# A nanobody against TusB, side chain by side chain

The starting design is a 124-residue nanobody that rests all three of its CDR loops on TusB, a sulfurtransferase complex subunit from Gammaproteobacteria. Every structure and outcome here is a computer prediction, with no laboratory measurement behind it.

Target: MPALHLLANPEAARTCLLAASDGDAVLLIGDGVFARRIAGRSGIRFGVLKDDAASRGLEPMAGLEVLTYDGFVEWVANFAKTVTWR

Starting nanobody: QVKLEESGGGLVQAGGSLRLSCAASERTVKIYSMAWFRQAPGAEREFVAVIEWKEGYTYYADSVKGRFTISRDNAKVTVYLQMNNLKREDTAVYFCAVSTRAGFSLSPESYAYWGQGTQVTVSS

Co-folded model of the target and the binder:
Amino acid sequence: MPALHLLANPEAARTCLLAASDGDAVLLIGDGVFARRIAGRSGIRFGVLKDDAASRGLEPMAGLEVLTYDGFVEWVANFAKTVTWR
Amino acid sequence: QVKLEESGGGLVQAGGSLRLSCAASERTVKIYSMAWFRQAPGAEREFVAVIEWKEGYTYYADSVKGRFTISRDNAKVTVYLQMNNLKREDTAVYFCAVSTRAGFSLSPESYAYWGQGTQVTVSS
């Protein structure tokens, strides 16, 4: 069953990626947006919450889908479970 | 599925302007963003501009900021690219693309549907 990983703490990024399986997604939220360099692993979708990145001065980058809040809600609804990494 | 039809390309002098259009038809899926990409001969396809469909957020490649404007007509499901102060480096085939995934992306791999392209040629 695919999981959505909400990465809110950049220090948890390595552990999050070790736990993620193919078909999972990782969405960077809050301060987790500073871990955006983890994007690019085959088999995993990577996203960032637009407002969290913008408020921290981060520009969009390749490999990282940019989500509005409505997009975040759609991601949560489309995965079997959600895991938050604080 | 989505069918995309670009128009508005042509030959223009440097410093001139063009307006591209891309109409989405035969829509059976939700459109989340529409983007323009371009490809010069011998080069890889490069991102130009994107508009996120629901809230209207726009983002531009650095090479076109201040000169190009992406906009939309919700009722016609049409995206436009106003290109001002055109340079020789803007010469390329311009492609319209649609994402059917929430949000938007700068990567061509994120776009499910593509138009056939329209040629823009900027002369000296």

Numbering runs sequentially along each chain, without an antibody scheme. CDR1 meets the target's helical Glu74, while CDR2 reaches Lys50, Glu59, Pro60, Thr68 and Asp70. CDR3 lies along the target strand containing Glu65 and Val66 and against the loop from Pro60 to Gly63. Each variant is made from the baseline, the best design so far, and compared with it.

## CDR3 and CDR2 around the target strand

The binder's Ser107 hydrogen-bonds to the backbone of target Gly63. Is Ser107 to Tyr predicted to bind more strongly, more weakly or about the same?

Result: More weakly. The variant has no reliable modelled placement on the target. A large ring may not fit where a small hydroxyl meets the backbone.

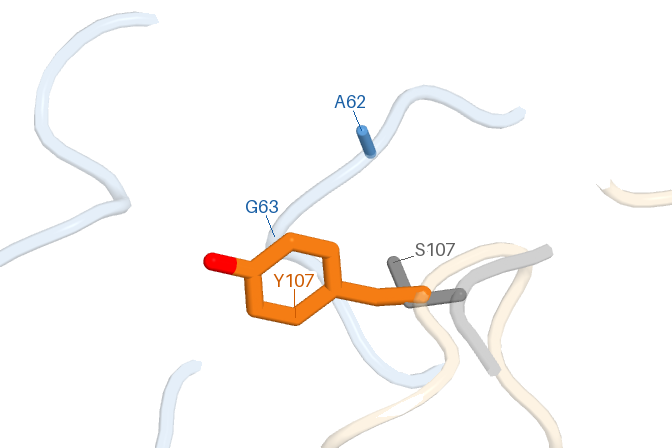
Ser107 to Tyr beside target Ala62 and Gly63, with the old side chain in gray, the new one in orange and target residues in blue. In every panel, a dashed line is a polar contact in that particular model; the description keeps to bonds found in a majority of the models.

The binder's Ala102 rests against target Gly71. We need predicted binding at least as good as the baseline's: does Ala102 to Pro clear that bar?

Result: Yes, it matches it. Proline touches both Gly71 and Glu74, so this version of the loop seems to accommodate the ring without profiting from it. The baseline keeps alanine.

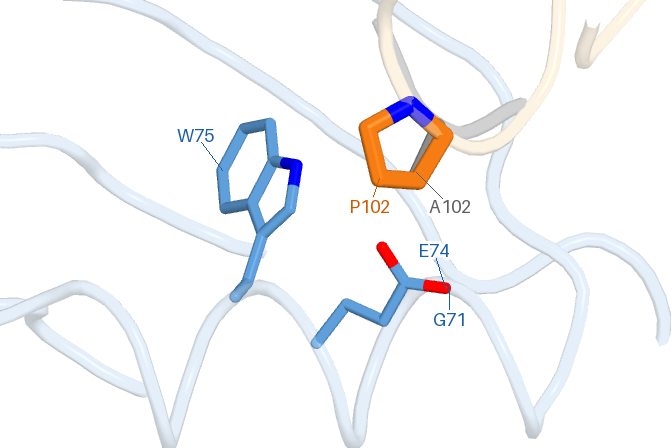
Ala102 to Pro near target Gly71, Glu74 and Trp75.

The binder's Glu52 lies against target Thr68, and its Phe104 covers Pro60 and Val66 while forming a backbone hydrogen bond with Val66. Do Glu52 to Asn and Phe104 to Tyr together raise predicted binding?

Result: They don't; it is flat, and neither is kept. Asn52 only grazes Thr68, and Tyr104 holds Val66 but leaves Pro60. Binder Tyr57 gains Thr68 and Ala102 gains Glu74, perhaps offsetting those losses.

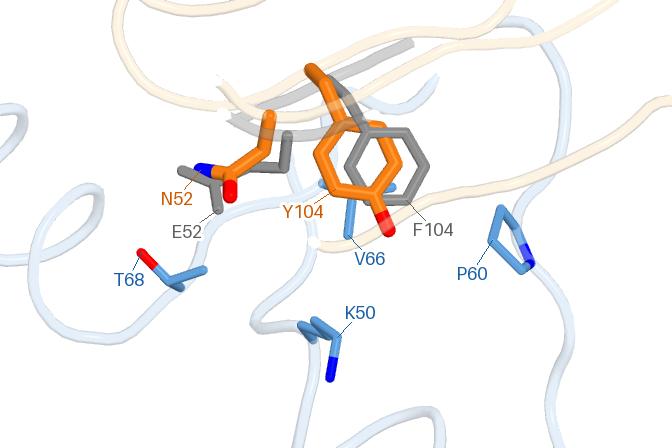
Glu52 to Asn and Phe104 to Tyr, with target Lys50, Pro60, Val66 and Thr68.

## The tyrosines of CDR1 and CDR2

The binder's Tyr57 leans on target Lys50. Where does Tyr57 to Phe belong: stronger predicted binding, weaker or unchanged?

Result: Unchanged, so tyrosine stays. Phenylalanine keeps Lys50 and adds Thr68, suggesting that the ring supplies the contact and the hydroxyl matters little.

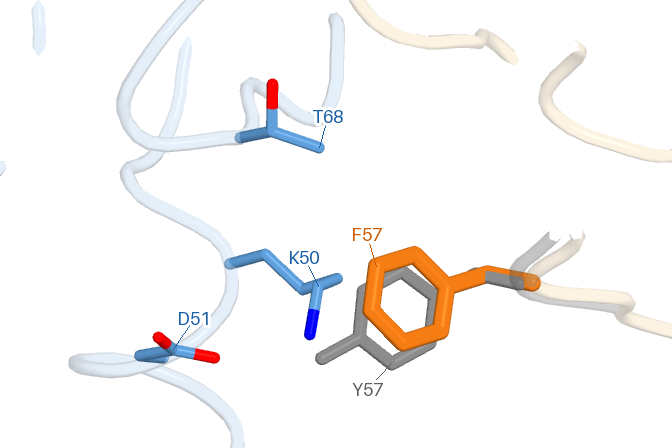
Tyr57 to Phe near target Lys50, Asp51 and Thr68.

The binder's Tyr32 both packs against target Glu74 and hydrogen-bonds to it. Is Tyr32 to Phe expected to do at least as well as the baseline?

Result: Yes, it draws level, though it is not adopted. The hydrogen bond goes, the packing remains, and binder Ala102 also reaches Glu74. Water may serve that carboxylate about as well as the hydroxyl does.

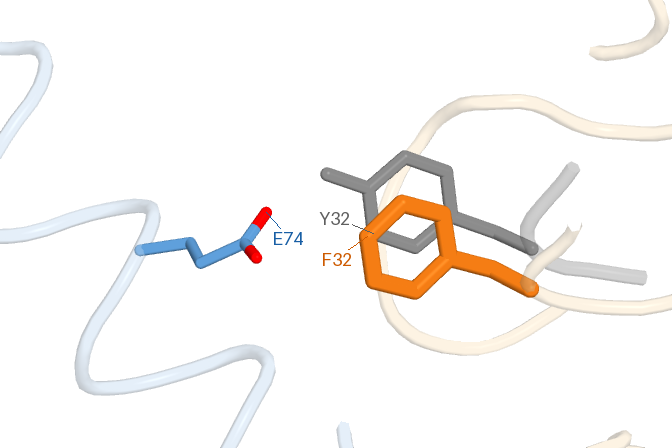
Tyr32 to Phe beside target Glu74.

The binder's Tyr59 hydrogen-bonds to target Glu59 and sits against Pro60. Does Tyr59 to Met raise predicted binding?

Result: It doesn't; it lowers it, and the binder finds no convincing position. Methionine lacks both the hydroxyl and the flat ring that stacks well on proline, and either loss could be responsible.

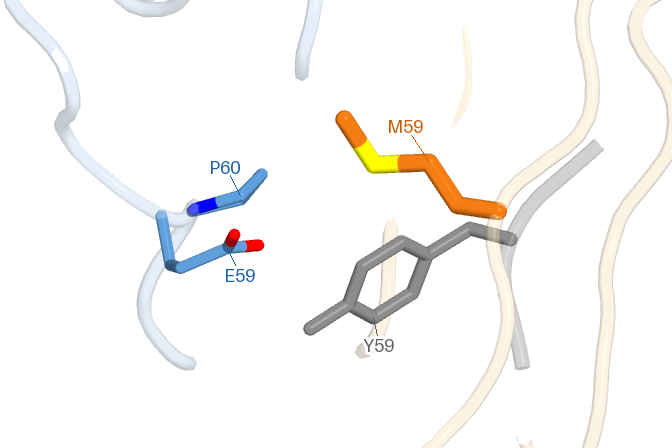
Tyr59 to Met beside target Glu59 and Pro60.

## CDR3 along the strand and its neighboring loop

The binder's Phe104 contacts target Pro60 and Val66, and its Leu106 contacts Pro60 and Met61. With Phe104 to Leu and Leu106 to Val together, is predicted binding stronger, weaker or the same?

Result: Stronger, and this variant becomes the baseline. Both residues give up Pro60, but Leu104 retains its packing and backbone bond with Val66, and Val106 retains Met61. Binder Ala102 now touches Glu74 and hydrogen-bonds through its backbone to target Arg45 and Trp75. Smaller hydrophobic side chains may let the loop settle more snugly, although neither replacement can be credited alone.

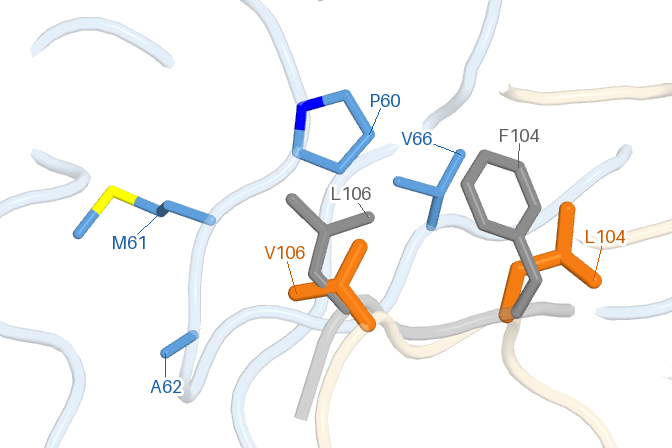
Phe104 to Leu and Leu106 to Val, with target Pro60, Met61, Ala62 and Val66.

The binder's Gly103 just brushes target Glu65, Val66, Leu67 and Trp75. Is Gly103 to Met predicted to equal or beat the new baseline?

Result: No, it falls far short, with no dependable arrangement of the complex. Glycine's light contacts probably reflect a close approach of the backbone that leaves little space for a long side chain.

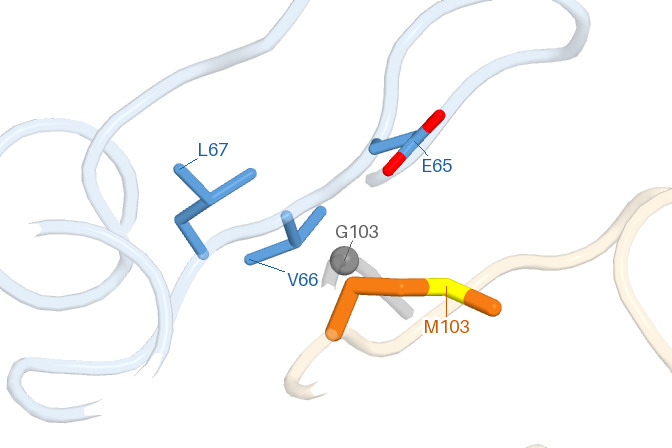
Gly103 to Met near target Glu65, Val66 and Leu67.

In this baseline, the binder's Ser107 only skims target Ala62 and Gly63. Does Ser107 to Asp raise predicted binding?

Result: It does, and aspartate joins the baseline. It packs against Ala62 and hydrogen-bonds to the Gly63 backbone, while binder Glu55 loses its contact with Thr68. A short carboxylate is a good acceptor for a backbone NH, which may explain the gain.

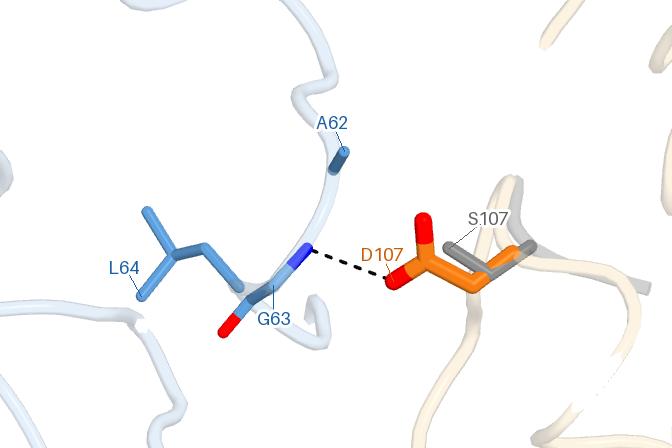
Ser107 to Asp near target Ala62, Gly63 and Leu64.

The binder's Ala102 now has backbone bonds to target Arg45 and Trp75 and packs against Gly71 and Glu74. In this setting, is Ala102 to Pro a stronger, weaker or equivalent predicted binder?

Result: Much weaker, with no trustworthy placement. Proline restricts the backbone and removes its NH, which could disrupt bonds that the starting design lacked. A replacement tolerated in one setting can be costly in another.

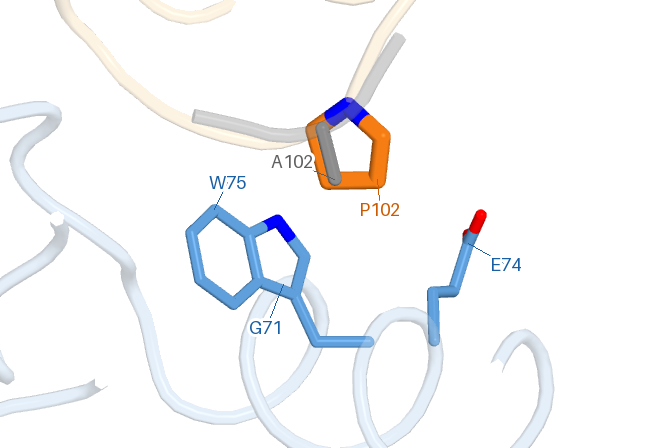
Ala102 to Pro, with target Gly71, Glu74 and Trp75.

The binder's Asp107 touches target Ala62 and bonds to the Gly63 backbone. Does Asp107 to Tyr meet the baseline's predicted standard?

Result: No, it misses by a wide margin, and the complex is again poorly defined. Tyrosine fares worse than both serine and aspartate, which points to limited room here.

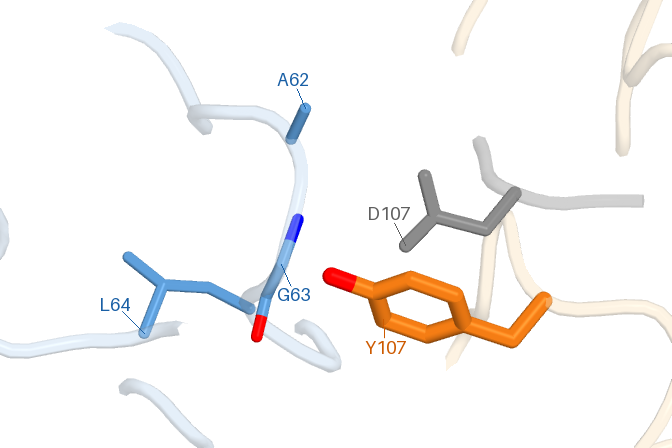
Asp107 to Tyr near target Ala62, Gly63 and Leu64.

Consider the same Asp107, with the same hold on target Ala62 and Gly63. Does Asp107 to Asn raise predicted binding?

Result: It doesn't; it lowers it. Asparagine makes no lasting target contact, and relief of a like-charge pairing between binder Asp62 and target Glu59 does not compensate. Since the two side chains are similar in size, the charged acceptor probably matters too.

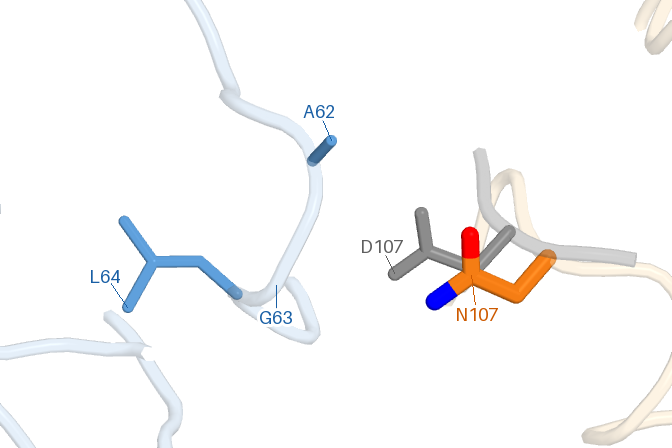
Asp107 to Asn near target Ala62, Gly63 and Leu64.

The binder's Ser105 makes only glancing contact with target Glu65. Would you class Ser105 to Arg as strengthening, weakening or leaving predicted binding alone?

Result: It weakens it greatly, and no credible bound position emerges. A salt bridge to Glu65 might look attractive, but target Arg45 and binder Arg101 are already nearby. Crowding or charge repulsion is a plausible cause.

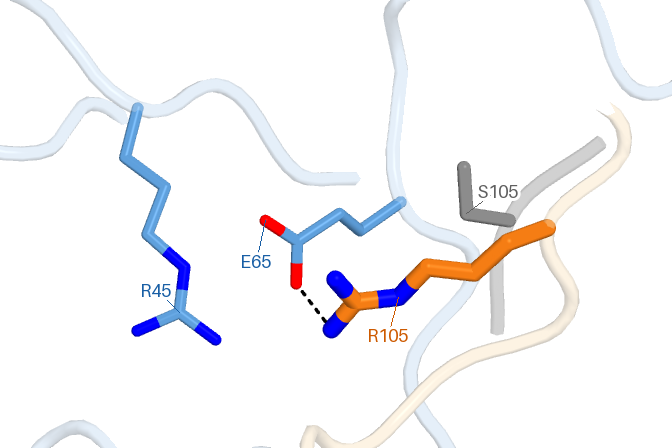
Ser105 to Arg near target Arg45 and Glu65.

## CDR2 and CDR3 around target Thr68

The binder's Glu52 packs against target Thr68. Is Glu52 to Asp expected to be at least as good as the baseline?

Result: Yes, it surpasses it and becomes the baseline. Aspartate keeps Thr68, while binder Glu55 regains that residue and hydrogen-bonds to the backbone of Asp70. The shorter acid may let its neighbor seat better. Asparagine, equally short, brings no gain in its earlier pairing, so length may not be the whole explanation.

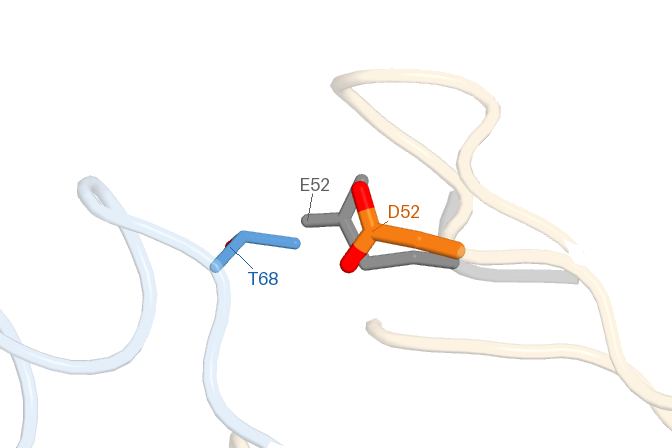
Glu52 to Asp beside target Thr68.

The binder's Gly103 now lightly touches target Glu65, Val66 and Leu67. With both aspartates in place, does Gly103 to Met raise predicted binding?

Result: It doesn't; it lowers it sharply. Methionine packs against Glu65 and Leu67, binder Ala102 forms backbone bonds to Thr68, and binder Glu55 gains a salt bridge to Lys50. However, the binder's Tyr32, Asp52 and Lys54 lose their packing against Glu74, Thr68 and Asp70, respectively. Making room for methionine seems to unseat the other loops.

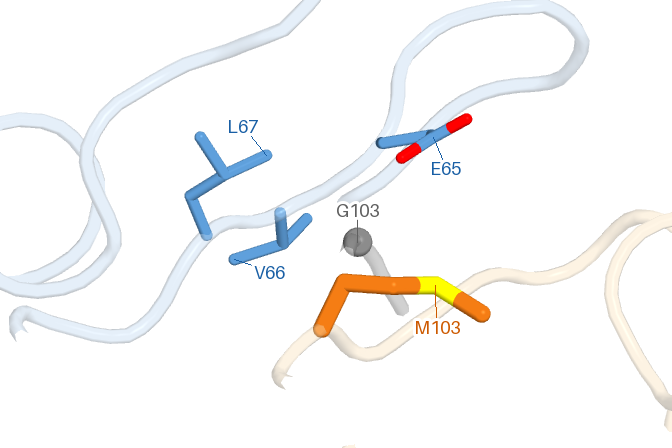
Gly103 to Met, with target Glu65, Val66 and Leu67.

The binder's Ala102 contacts target Arg45, Gly71, Glu74 and Trp75, and its Leu104 packs and bonds with Val66. Are Ala102 to Tyr and Leu104 to Thr together predicted to bind more strongly, more weakly or equally well?

Result: Far more weakly. Tyr102 packs against Gly71, Glu74 and Trp75 and hydrogen-bonds to Glu74, but alanine's backbone bonds disappear. Thr104 keeps only the backbone bond to Val66, whose packing passes to binder Tyr57. Binder Tyr32 and Asp52 lose their packing, and Glu55 its bond to Asp70. Bulk at 102, polarity at 104 or both could be responsible.

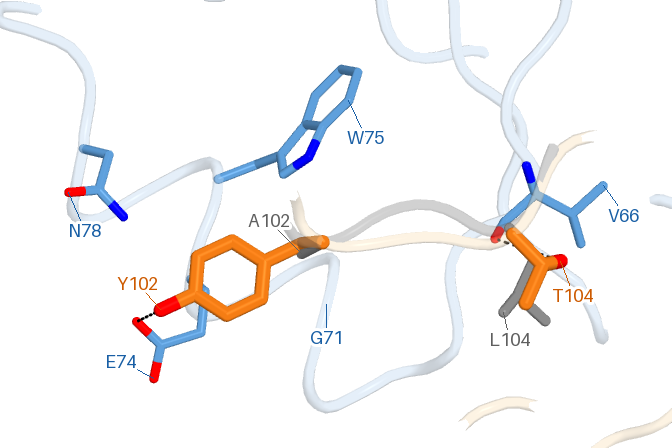
Ala102 to Tyr and Leu104 to Thr, with target Val66, Gly71, Glu74, Trp75 and Asn78.

## What TusB wants from a binder

The best design carries Glu52 to Asp, Phe104 to Leu, Leu106 to Val and Ser107 to Asp. It is predicted to bind far better than the start, with moderate confidence in the modelled interface.

Final nanobody: QVKLEESGGGLVQAGGSLRLSCAASERTVKIYSMAWFRQAPGAEREFVAVIDWKEGYTYYADSVKGRFTISRDNAKVTVYLQMNNLKREDTAVYFCAVSTRAGLSVDPESYAYWGQGTQVTVSS

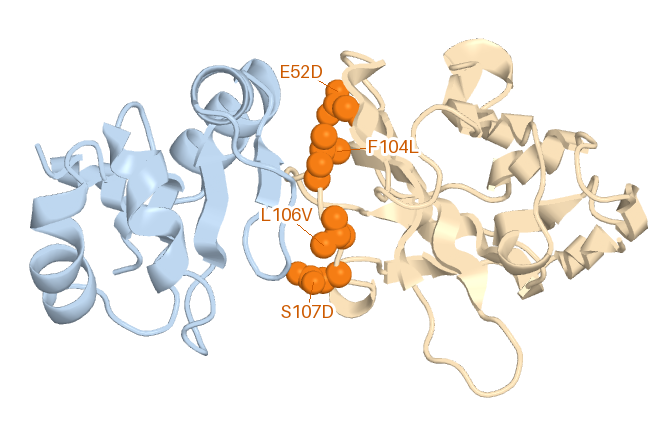
The whole final complex, with the target in pale blue, the binder in pale orange and side chains that differ from the start as orange spheres.

The predictions favor a compact CDR3 lying close to the target strand. That means alanine at binder position 102, with its backbone free to bond to target Arg45 and Trp75, and glycine at 103. Modest hydrophobic residues at 104 and 106 suit target Val66 and Met61, and aspartate at 107 suits the Gly63 backbone.

Around this core, they favor binder Asp52 against target Thr68 and Tyr59 over Pro60, while either tyrosine or phenylalanine serves at 32 and 57. The modelled interface also holds salt bridges from binder Lys54, Lys65 and Arg101 to target Asp70, Glu59 and Glu65, respectively, though no variant tests them.

They disfavor bulky side chains at binder positions 103, 105 and 107, asparagine in place of Asp107, methionine at 59, and the combination of Tyr102 with Thr104. Proline at 102 is also one to avoid once the backbone there is bonded to the target.